# Designing an antibody Fv against an Aquificota dioxygenase–ferredoxin fusion

Target sequence: MVKLKVVVDRTLCEGIGVCVPEAPKYLILDKRHKAVILEPGKDKEKLFQEVAEKKRQEVVLELSDDESEDMFRAAEACPVKAIFIYDPDTGEQLYP

Starting Fv: VH: QVQLQESGPGLVKPSQTLSLTCSFSGFSLSSSSYGVGWIRQPSGKGLEWLAYIDFDGGTKYNPSLKSRLTISKDTSKNQVSLKITSVTAADTAVYFCARVHSITFEYWGQGTLVTVSS VL: DIQMTQSTSSLSASVGDRVTITCRASQRNTVHVAWYQQKPGKAVKLLIYYDDMLESGVPSRFSGSGSGTDYTLTISSLQQEDFATYFCQQYHKGTRTFGQGTKLEIK

Here is the predicted structure of the unmutated complex.
């Protein structure tokens, strides 16, 4: 298991949606076509309401190695670079 | 309002190439959000996804048919085309095009019947 | 590759009934199941996406649920206009696969 802090900059996100097919377990689009990180145990509608007015969403996820690779591919796929990845223990930016 | 319409030859002889065109309005592939996919339905049977092309020209194909399929777009004409080579009677179906956002088929055309017959 | 199985090919019910249509994925990690409605002579209509999200303009009597391999479409109070064939669809690594369809017939 790998811990990553994943951040979506909602002001940069243009709703392109190419990130979803790369990491579909953890990324979806909300009804405003902004990328949202799925948080374990949270209802999608409540999650959408919680993030709606925020400039960014950040979530620490525990991922398998394959899921971690999927998340990096999702971040790399975004043409506007709206997804950032950090090491949650050190604060090191891992992507970009 | 989003609309898609398929056009095709109606009848194609075996071994020939089937060419289909999807003409659409209410959105553009010059934007960074959408793609177009093709789905077919043989008479009395289920739906089979064929191909997808996105706004930047990226393509995906049904692996079982990939060697016979070519999808392309003409962004200025709001058109997407599909070619299927070496057709047989198994390619007789209603062919649909649909707008794709992310991974789902949001809006569909009404379909066009193509019959492969001698 | 992932197959989607709709084991029930047709189903009969009365107006007002609660109807459940099921779909099973061949692999546990299927996500983003969508549900579509097909009526003769009409364009196919997206009902549910991302497993349980209702498409805009679709009546609230439709709902989706499921995870892992088992997915359901539920119509909480069947209406006359719900007579149609329903397909599930999955997404996996670029490939889209449909179930065989379930025809809903009103008694």
């Amino acid at each position: 298991m790998v811990k990553l802090k994943v951040v979506v900059d909602r002001t940069l996100c243009e709703g392109i949606g190419v990130c979803v097919p790369e990491a579909p377990k953890y990324l979806i689009l909300d009804k405003r076509h902004k990328a949202v990180i799925l948080e374990p145990g949270k209802d999608k509608e409540k999650l959408f309401q919680e993030v709606a007015e925020k400039k960014r969403q950040e979530v620490v996820l525990e991922l398998s190695d394959d899921e971690s690779e999927d998340m990096f591919r999702a971040a790399e796929a975004c043409p506007v670079k709206a997804i950032f990845i950090y090491d949650p223990d050190t604060g090191e930016q891992l992507y970009p | 309002q989003v609309q898609l319409q398929e056009s095709g030859p109606g009848l194609v002889k075996p071994s020939q190439t089937l060419s289909l065109t999807c003409s659409f309005s209410g959105f553009s592939l010059s934007s960074s959000s959408y793609g177009v996919g093709w789905i077919r339905q043989p008479s009395g049977k289920g739906l089979e996804w064929l191909a997808y092309i996105d706004f930047d020209g990226g393509t995906k194909y049904n692996p079982s048919l990939k060697s016979r399929l070519t999808i392309s777009k003409d962004t200025s004409k709001n058109q997407v085309s599909l070619k299927i080579t070496s057709v047989t009677a198994a390619d007789t179906a209603v062919y649909f095009c649909a707008r794709v956002h992310s991974i789902t088929f949001e809006y569909w055309g009404q379909g066009t019947l193509v019959t492969v017959s001698s | 590759d992932i197959q989607m199985t709709q084991s029930t090919s047709s189903l009969s019910a009365s107006v007002g009934d609660r109807v459940t249509i099921t779909c099973r994925a061949s692999q546990r990690n299927t996500v983003h199941v969508a549900w579509y409605q097909q009526k003769p002579g009409k364009a196919v209509k997206l009902l549910i996406y991302y497993d349980d999200m209702l498409e805009s303009g679709v009546p609230s009597r439709f709902s989706g649920s499921g995870s892992g391999t088992d997915y359901t479409l539920t119509i909480s109070s069947l209406q006359q206009e719900d007579f149609a064939t329903y397909f599930c669809q999955q997404y996996h690594k670029g490939t889209r696969t449909f179930g065989q369809g379930t025809k809903l017939e009103i008694k």

The target is an extradiol dioxygenase small subunit and ferredoxin fusion protein from Aquificota, or possibly one domain of it. The site includes loop residues Gly15, Ile16 and Pro24, a strand region from Leu27 to His33, and helical residues Pro21, Lys44 and Phe48.

All structures and outcomes here are computed, not measured. Numbering is sequential along each chain, with no antibody scheme applied. Each variant is compared with the parent sequence, meaning the best design so far.

## The proline patch and its surroundings

What does light-chain Tyr91→Phe do?

Prediction: It is expected to reduce affinity. Tyr91 rests against target Pro21 and hydrogen-bonds to its backbone. Phenylalanine keeps the ring but lacks the hydroxyl, which suggests that the bond matters, although the model cannot place this variant reliably.

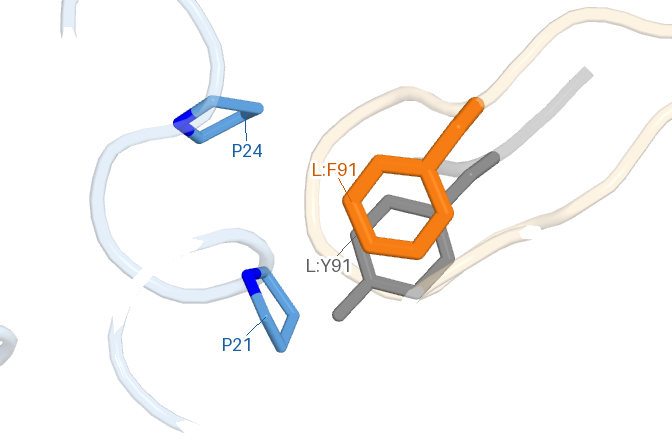
Light-chain Tyr91→Phe, with the old side chain gray, the new one orange, and target Pro21 and Pro24 blue. In every panel, a dashed line is a polar contact in that particular model; only those that persist from model to model count as bonds in the text.

How does heavy-chain Ser33→Gln / heavy-chain Ser102→Leu / light-chain Asp52→Leu fare?

Prediction: It is far less likely to bind, by the model. Both serines only graze the target, whereas Asp52 forms a salt bridge with target Lys44 that leucine cannot make. No dependable structure emerges, and the three effects cannot be separated.

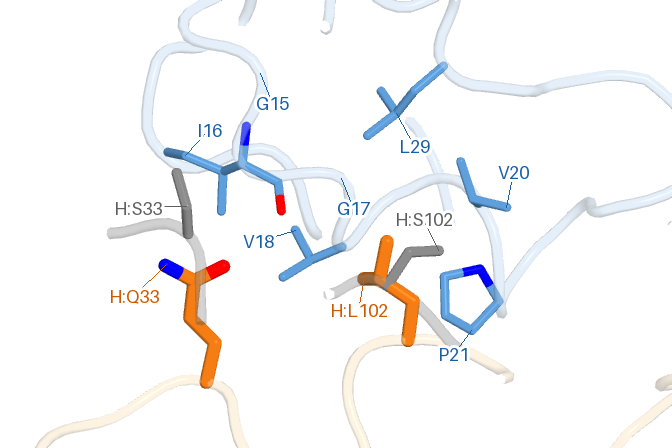
Heavy-chain Ser33→Gln / Ser102→Leu near target Gly15, Ile16, Val20 and Pro21.

What follows from light-chain Tyr50→Val?

Prediction: This is predicted to impair binding severely. Tyr50 lies against target Ile28, and its backbone hydrogen-bonds to target Lys44. The variant's placement is uncertain, but short, branched valine probably cannot cover the same surface.

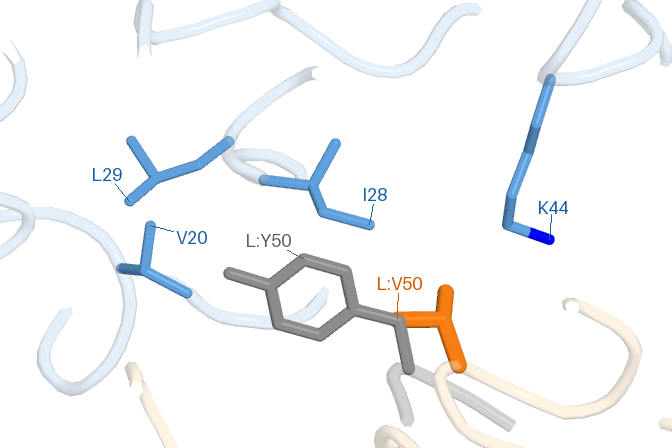
Light-chain Tyr50→Val with target Val20, Ile28, Leu29 and Lys44.

What about heavy-chain Ile103→Thr, in CDR-H3?

Prediction: Affinity is expected to fall. Isoleucine meets the nonpolar ring of target Pro21. Smaller, more polar threonine may suit that contact less well, though there is no reliable structure to confirm it.

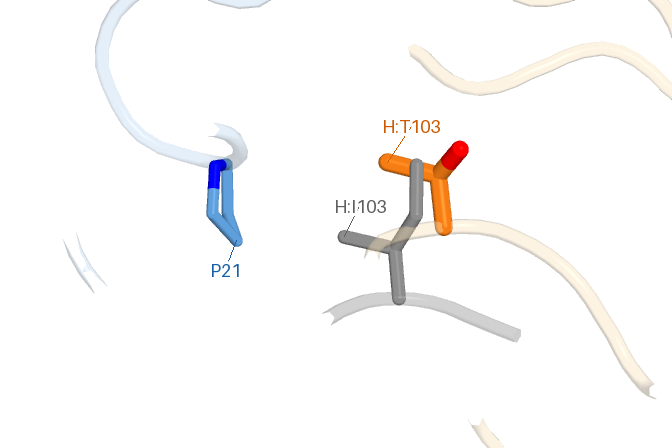
Heavy-chain Ile103→Thr beside target Pro21.

What happens with heavy-chain Ser32→Phe / light-chain His32→Phe / light-chain Tyr91→Asp?

Prediction: The model makes binding much less likely and settles on no clear arrangement. Ser32 has no stable contact to lose, but His32 and Tyr91 hydrogen-bond to the backbones of target Pro24 and Pro21, respectively. Disrupting both bonds is a plausible cause.

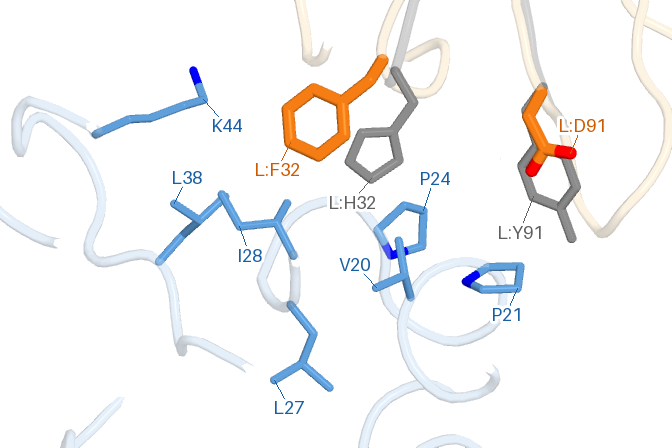
Light-chain His32→Phe / Tyr91→Asp around target Pro21, Pro24 and Ile28.

And heavy-chain Ser32→Trp / heavy-chain Ser102→Glu / light-chain Met53→Ser?

Prediction: These are expected to reduce affinity sharply. Serine cannot match the reach of Met53 across target Lys44 and Phe48, and glutamate may bring a charge close to nonpolar target Val20 and Pro21. Without a trustworthy structure, both explanations remain tentative.

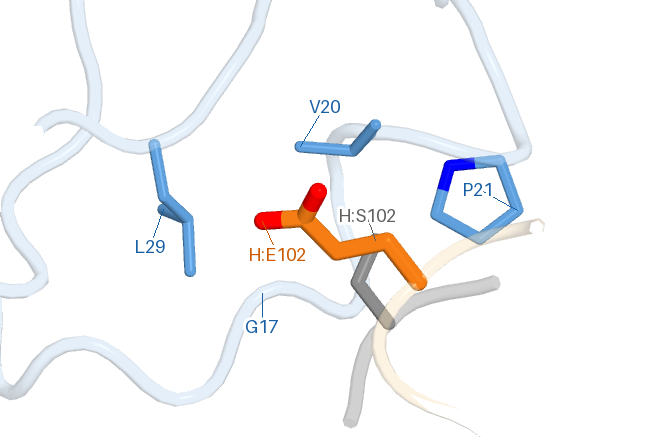
Heavy-chain Ser102→Glu near target Gly17, Val20, Pro21 and Leu29.

## The heavy-chain edge along the Gly15 loop

What is the effect of heavy-chain Ser33→Lys?

Prediction: It is predicted to improve binding, and this variant becomes the parent sequence. Serine only brushes target Gly15 and Ile16, while the longer lysine settles against Gly15. Heavy-chain Ser102 also gains contact with target Gly17, and light-chain Met53 trades target Lys44 for Lys31. A closer fit along the loop may contribute.

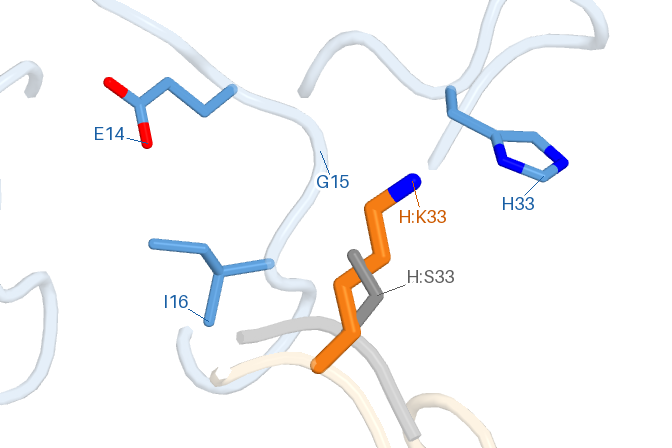
Heavy-chain Ser33→Lys with target Glu14, Gly15, Ile16 and His33.

How does heavy-chain Asp56→Tyr compare?

Prediction: Binding is less likely, by the model. Aspartate has no lasting contact here, and tyrosine merely grazes target Val18, while light-chain Met53 returns to target Lys44. These contacts do not explain the decline.

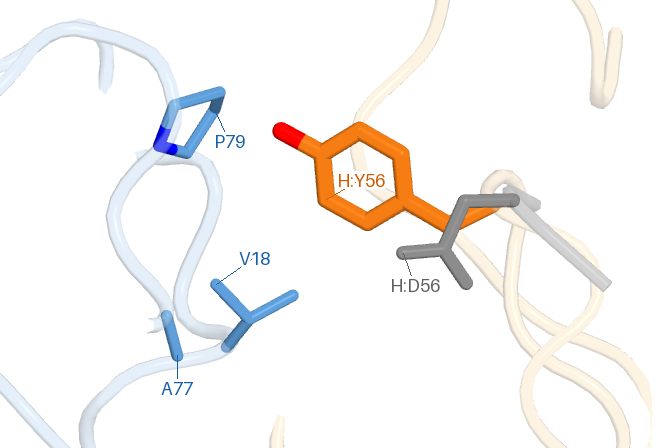
Heavy-chain Asp56→Tyr near target Val18, Ala77 and Pro79.

What does heavy-chain Lys33→Gly do?

Prediction: Expected affinity is about unchanged, so the parent sequence keeps lysine. Glycine gives up the packing against target Gly15 and only skims Ile16, while heavy-chain Ser102 loses target Gly17. Those contacts therefore seem insufficient to explain lysine's advantage over serine.

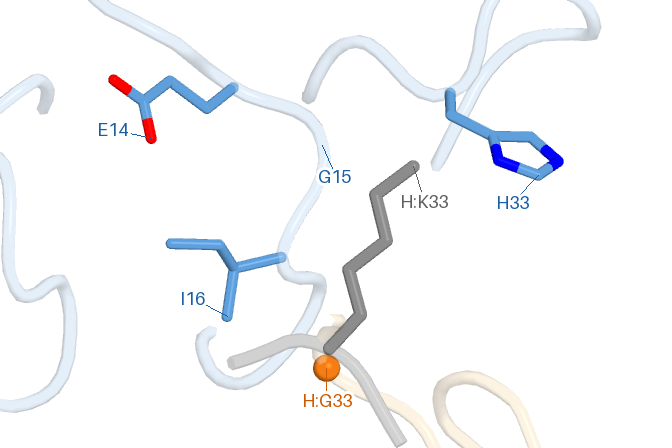
Heavy-chain Lys33→Gly with target Glu14, Gly15, Ile16 and His33.

## Around target Pro21

How does heavy-chain Ile103→Thr fare with heavy-chain Lys33 present?

Prediction: It is predicted to impair binding greatly. In this parent sequence, isoleucine touches both Val20 and Pro21 of the target, so threonine may sacrifice more nonpolar contact than before. The variant's own contacts cannot be assigned.

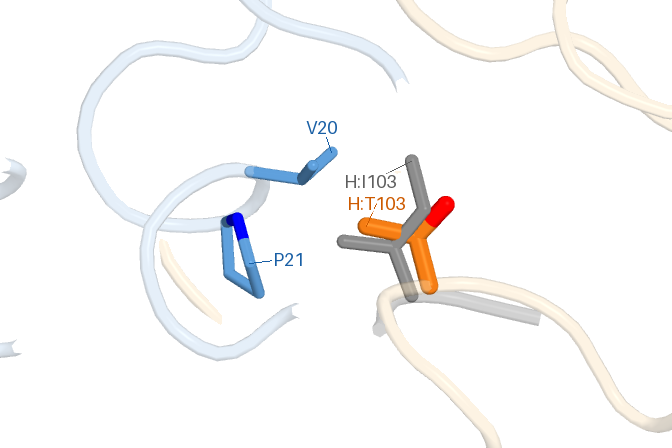
Heavy-chain Ile103→Thr beside target Val20 and Pro21.

What comes of light-chain Tyr91→Met?

Prediction: A large drop in affinity is expected. Tyr91 now lies against target Pro21 and Pro24 and retains its hydrogen bond. Methionine is hydrophobic but offers neither ring nor hydroxyl, which may be why no convincing complex emerges.

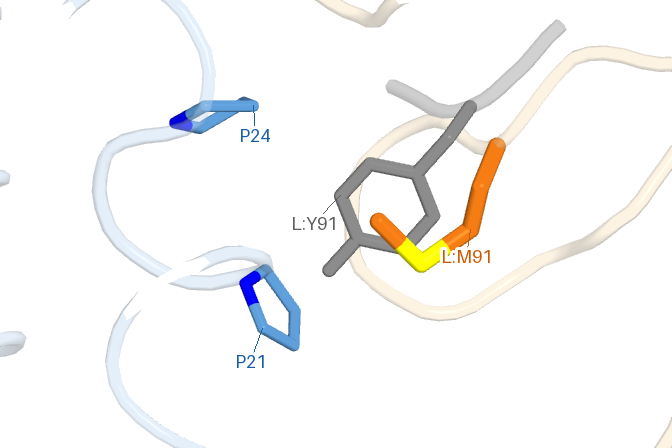
Light-chain Tyr91→Met beside target Pro21 and Pro24.

And light-chain Tyr91→Glu?

Prediction: The model finds this variant far less likely to bind and cannot position it securely. Charged glutamate cannot donate a hydrogen bond to the backbone carbonyl of target Pro21. Every replacement tried here lacks tyrosine's hydroxyl donor, suggesting a shared cause.

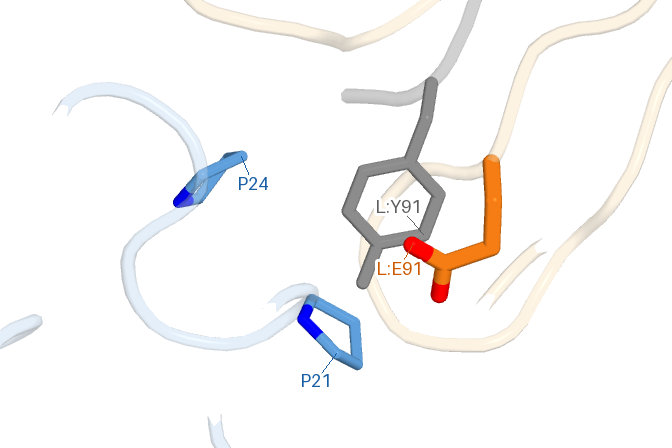
Light-chain Tyr91→Glu beside target Pro21 and Pro24.

## CDR-L2 and the Lys44 helix

What happens with light-chain Asp52→Trp?

Prediction: It is expected to reduce affinity substantially. Tryptophan spreads over target Lys44, Glu45 and Phe48, and light-chain Asp51 takes up a salt bridge with Lys44. However, the original bridge disappears, as do the backbone hydrogen bond from light-chain Tyr50 and the packing of heavy-chain Ser102 against target Gly17. The added contacts apparently do not compensate.

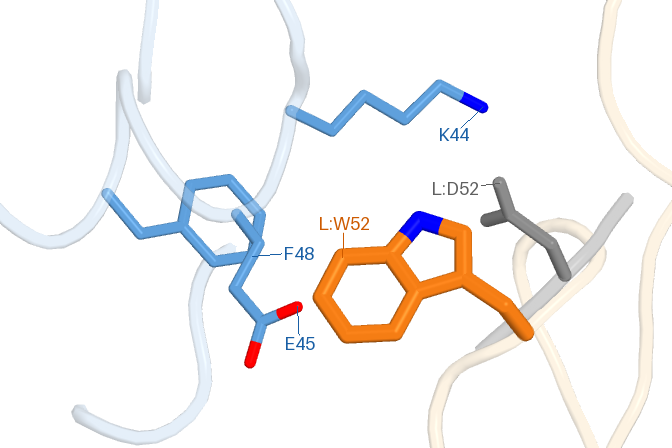
Light-chain Asp52→Trp with target Lys44, Glu45 and Phe48.

What about heavy-chain Phe55→Met / light-chain Tyr50→Asp / light-chain Asp52→Leu?

Prediction: Together they are predicted to impair binding. Position 55 loses target Ile16 and Val18, position 50 loses target Val20, Ile28 and Leu29, and position 52 loses its salt bridge. A new hydrogen bond from heavy-chain Ser102 to target Gly17 seems too little to offset these combined losses.

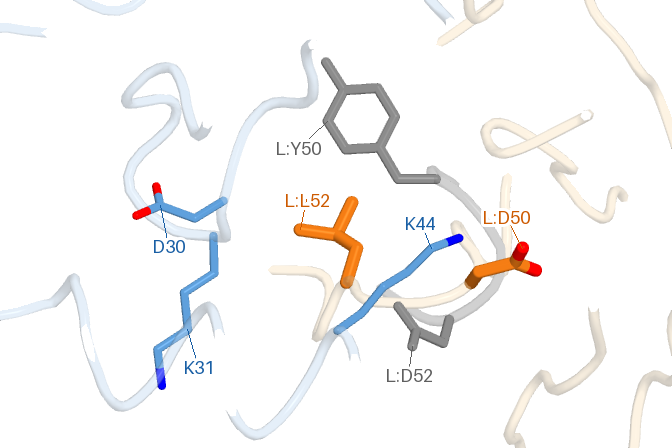
Light-chain Tyr50→Asp / Asp52→Leu near target Asp30, Lys31 and Lys44, with the old binder overlaid on the new pose.

How does light-chain His32→Phe / Asp51→Phe / Asp52→Ser fare?

Prediction: Binding becomes much less likely, by the model. The replacements remove histidine's hydrogen bond to target Pro24 and both negative charges near target Lys44, although Asp51 hardly reaches it. Either loss could matter, and the resulting arrangement is unresolved.

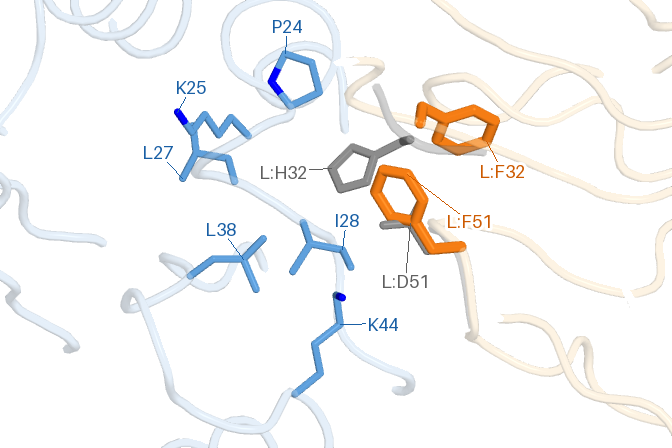
Light-chain His32→Phe / Asp51→Phe around target Pro24, Ile28 and Lys44.

## The heavy-chain loops and target His33

What follows from heavy-chain Lys33→Gly / Asp56→Tyr / Ile103→Thr?

Prediction: The combination is expected to enhance affinity, and all three replacements enter the parent sequence. The Fv shifts on the target. Tyr56 now lies against target Ile16 and Pro79, Gly33 makes only light contact, and Thr103 has no steady partner. Heavy-chain Tyr34 gains a hydrogen bond to target His33, heavy-chain Phe55 trades target Val18 for Gly15, and heavy-chain His101 loses its bond to Gly15.

Singly, these replacements are predicted to be neutral or harmful. Their joint benefit probably depends on the shifted pose, which gives each position different surroundings.

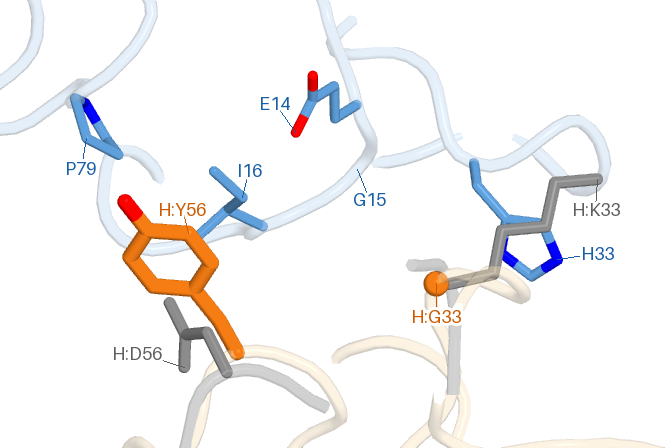
Heavy-chain Lys33→Gly / Asp56→Tyr near target Gly15, Ile16, His33 and Pro79, with the old binder overlaid on the new pose.

What does heavy-chain His101→Phe do?

Prediction: It is predicted to improve binding and is carried forward. Histidine touches target Leu29, Lys31 and His33, with hydrogen bonds to His33 and the Asp30 backbone. Phenylalanine gives up those bonds but packs against all four residues, while light-chain Val31 gains target Leu38. A larger nonpolar ring may fit this strand well enough to outweigh the lost bonds.

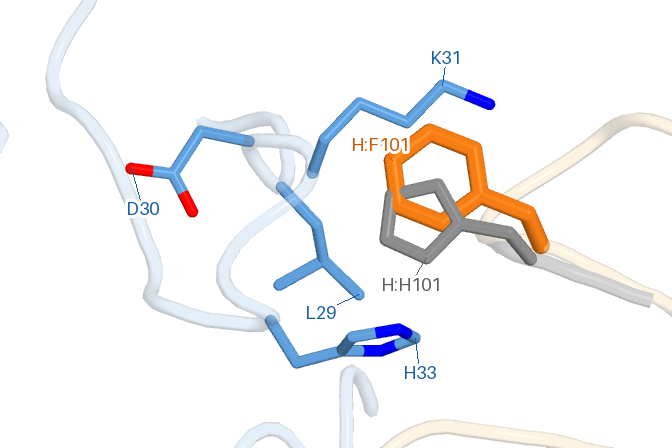
Heavy-chain His101→Phe with target Leu29, Asp30, Lys31 and His33.

## The whole interface

The best design overall carries heavy-chain Ser33→Gly / Asp56→Tyr / His101→Phe / Ile103→Thr and an unchanged light chain. By the model, it is far more likely to bind than the starting Fv, although confidence in its interface is only moderate.

Best design: VH: QVQLQESGPGLVKPSQTLSLTCSFSGFSLSSSGYGVGWIRQPSGKGLEWLAYIDFYGGTKYNPSLKSRLTISKDTSKNQVSLKITSVTAADTAVYFCARVFSTTFEYWGQGTLVTVSS VL: DIQMTQSTSSLSASVGDRVTITCRASQRNTVHVAWYQQKPGKAVKLLIYYDDMLESGVPSRFSGSGSGTDYTLTISSLQQEDFATYFCQQYHKGTRTFGQGTKLEIK

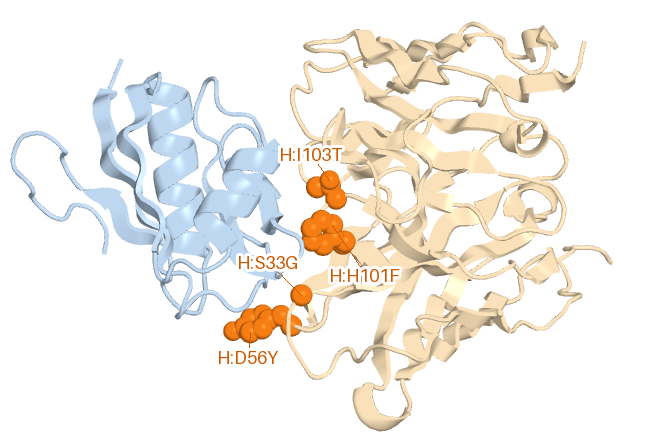
The final complex, with the target pale blue, the binder pale orange and side chains that differ from the start as orange spheres.

On the light chain, the predictions favor an aromatic Tyr50 across target Ile28 and Leu29, an acidic Asp52 facing target Lys44, and Tyr91 against target Pro21. The Tyr91 hydroxyl appears important in the earlier pose, though only packing remains in the final one. Light-chain His32 hydrogen-bonds to target Pro24 and light-chain Met53 covers the Lys44 helix, but neither is tested alone.

On the heavy chain, they favor aromatic rings: Phe101 along target Leu29 to His33, with Phe55 and Tyr56 around target Ile16. Tyr56 is favored only in the company of heavy-chain Gly33 and Thr103. Untested contacts complete the interface, with heavy-chain Tyr34 meeting target His33, and heavy-chain Glu106 and light-chain Glu55 forming salt bridges with target Lys31.

The predictions argue against replacing light-chain Tyr50 or Tyr91, exchanging the charge of light-chain Asp52 for bulk, or introducing heavy-chain Thr103 by itself while that position still rests on target Pro21.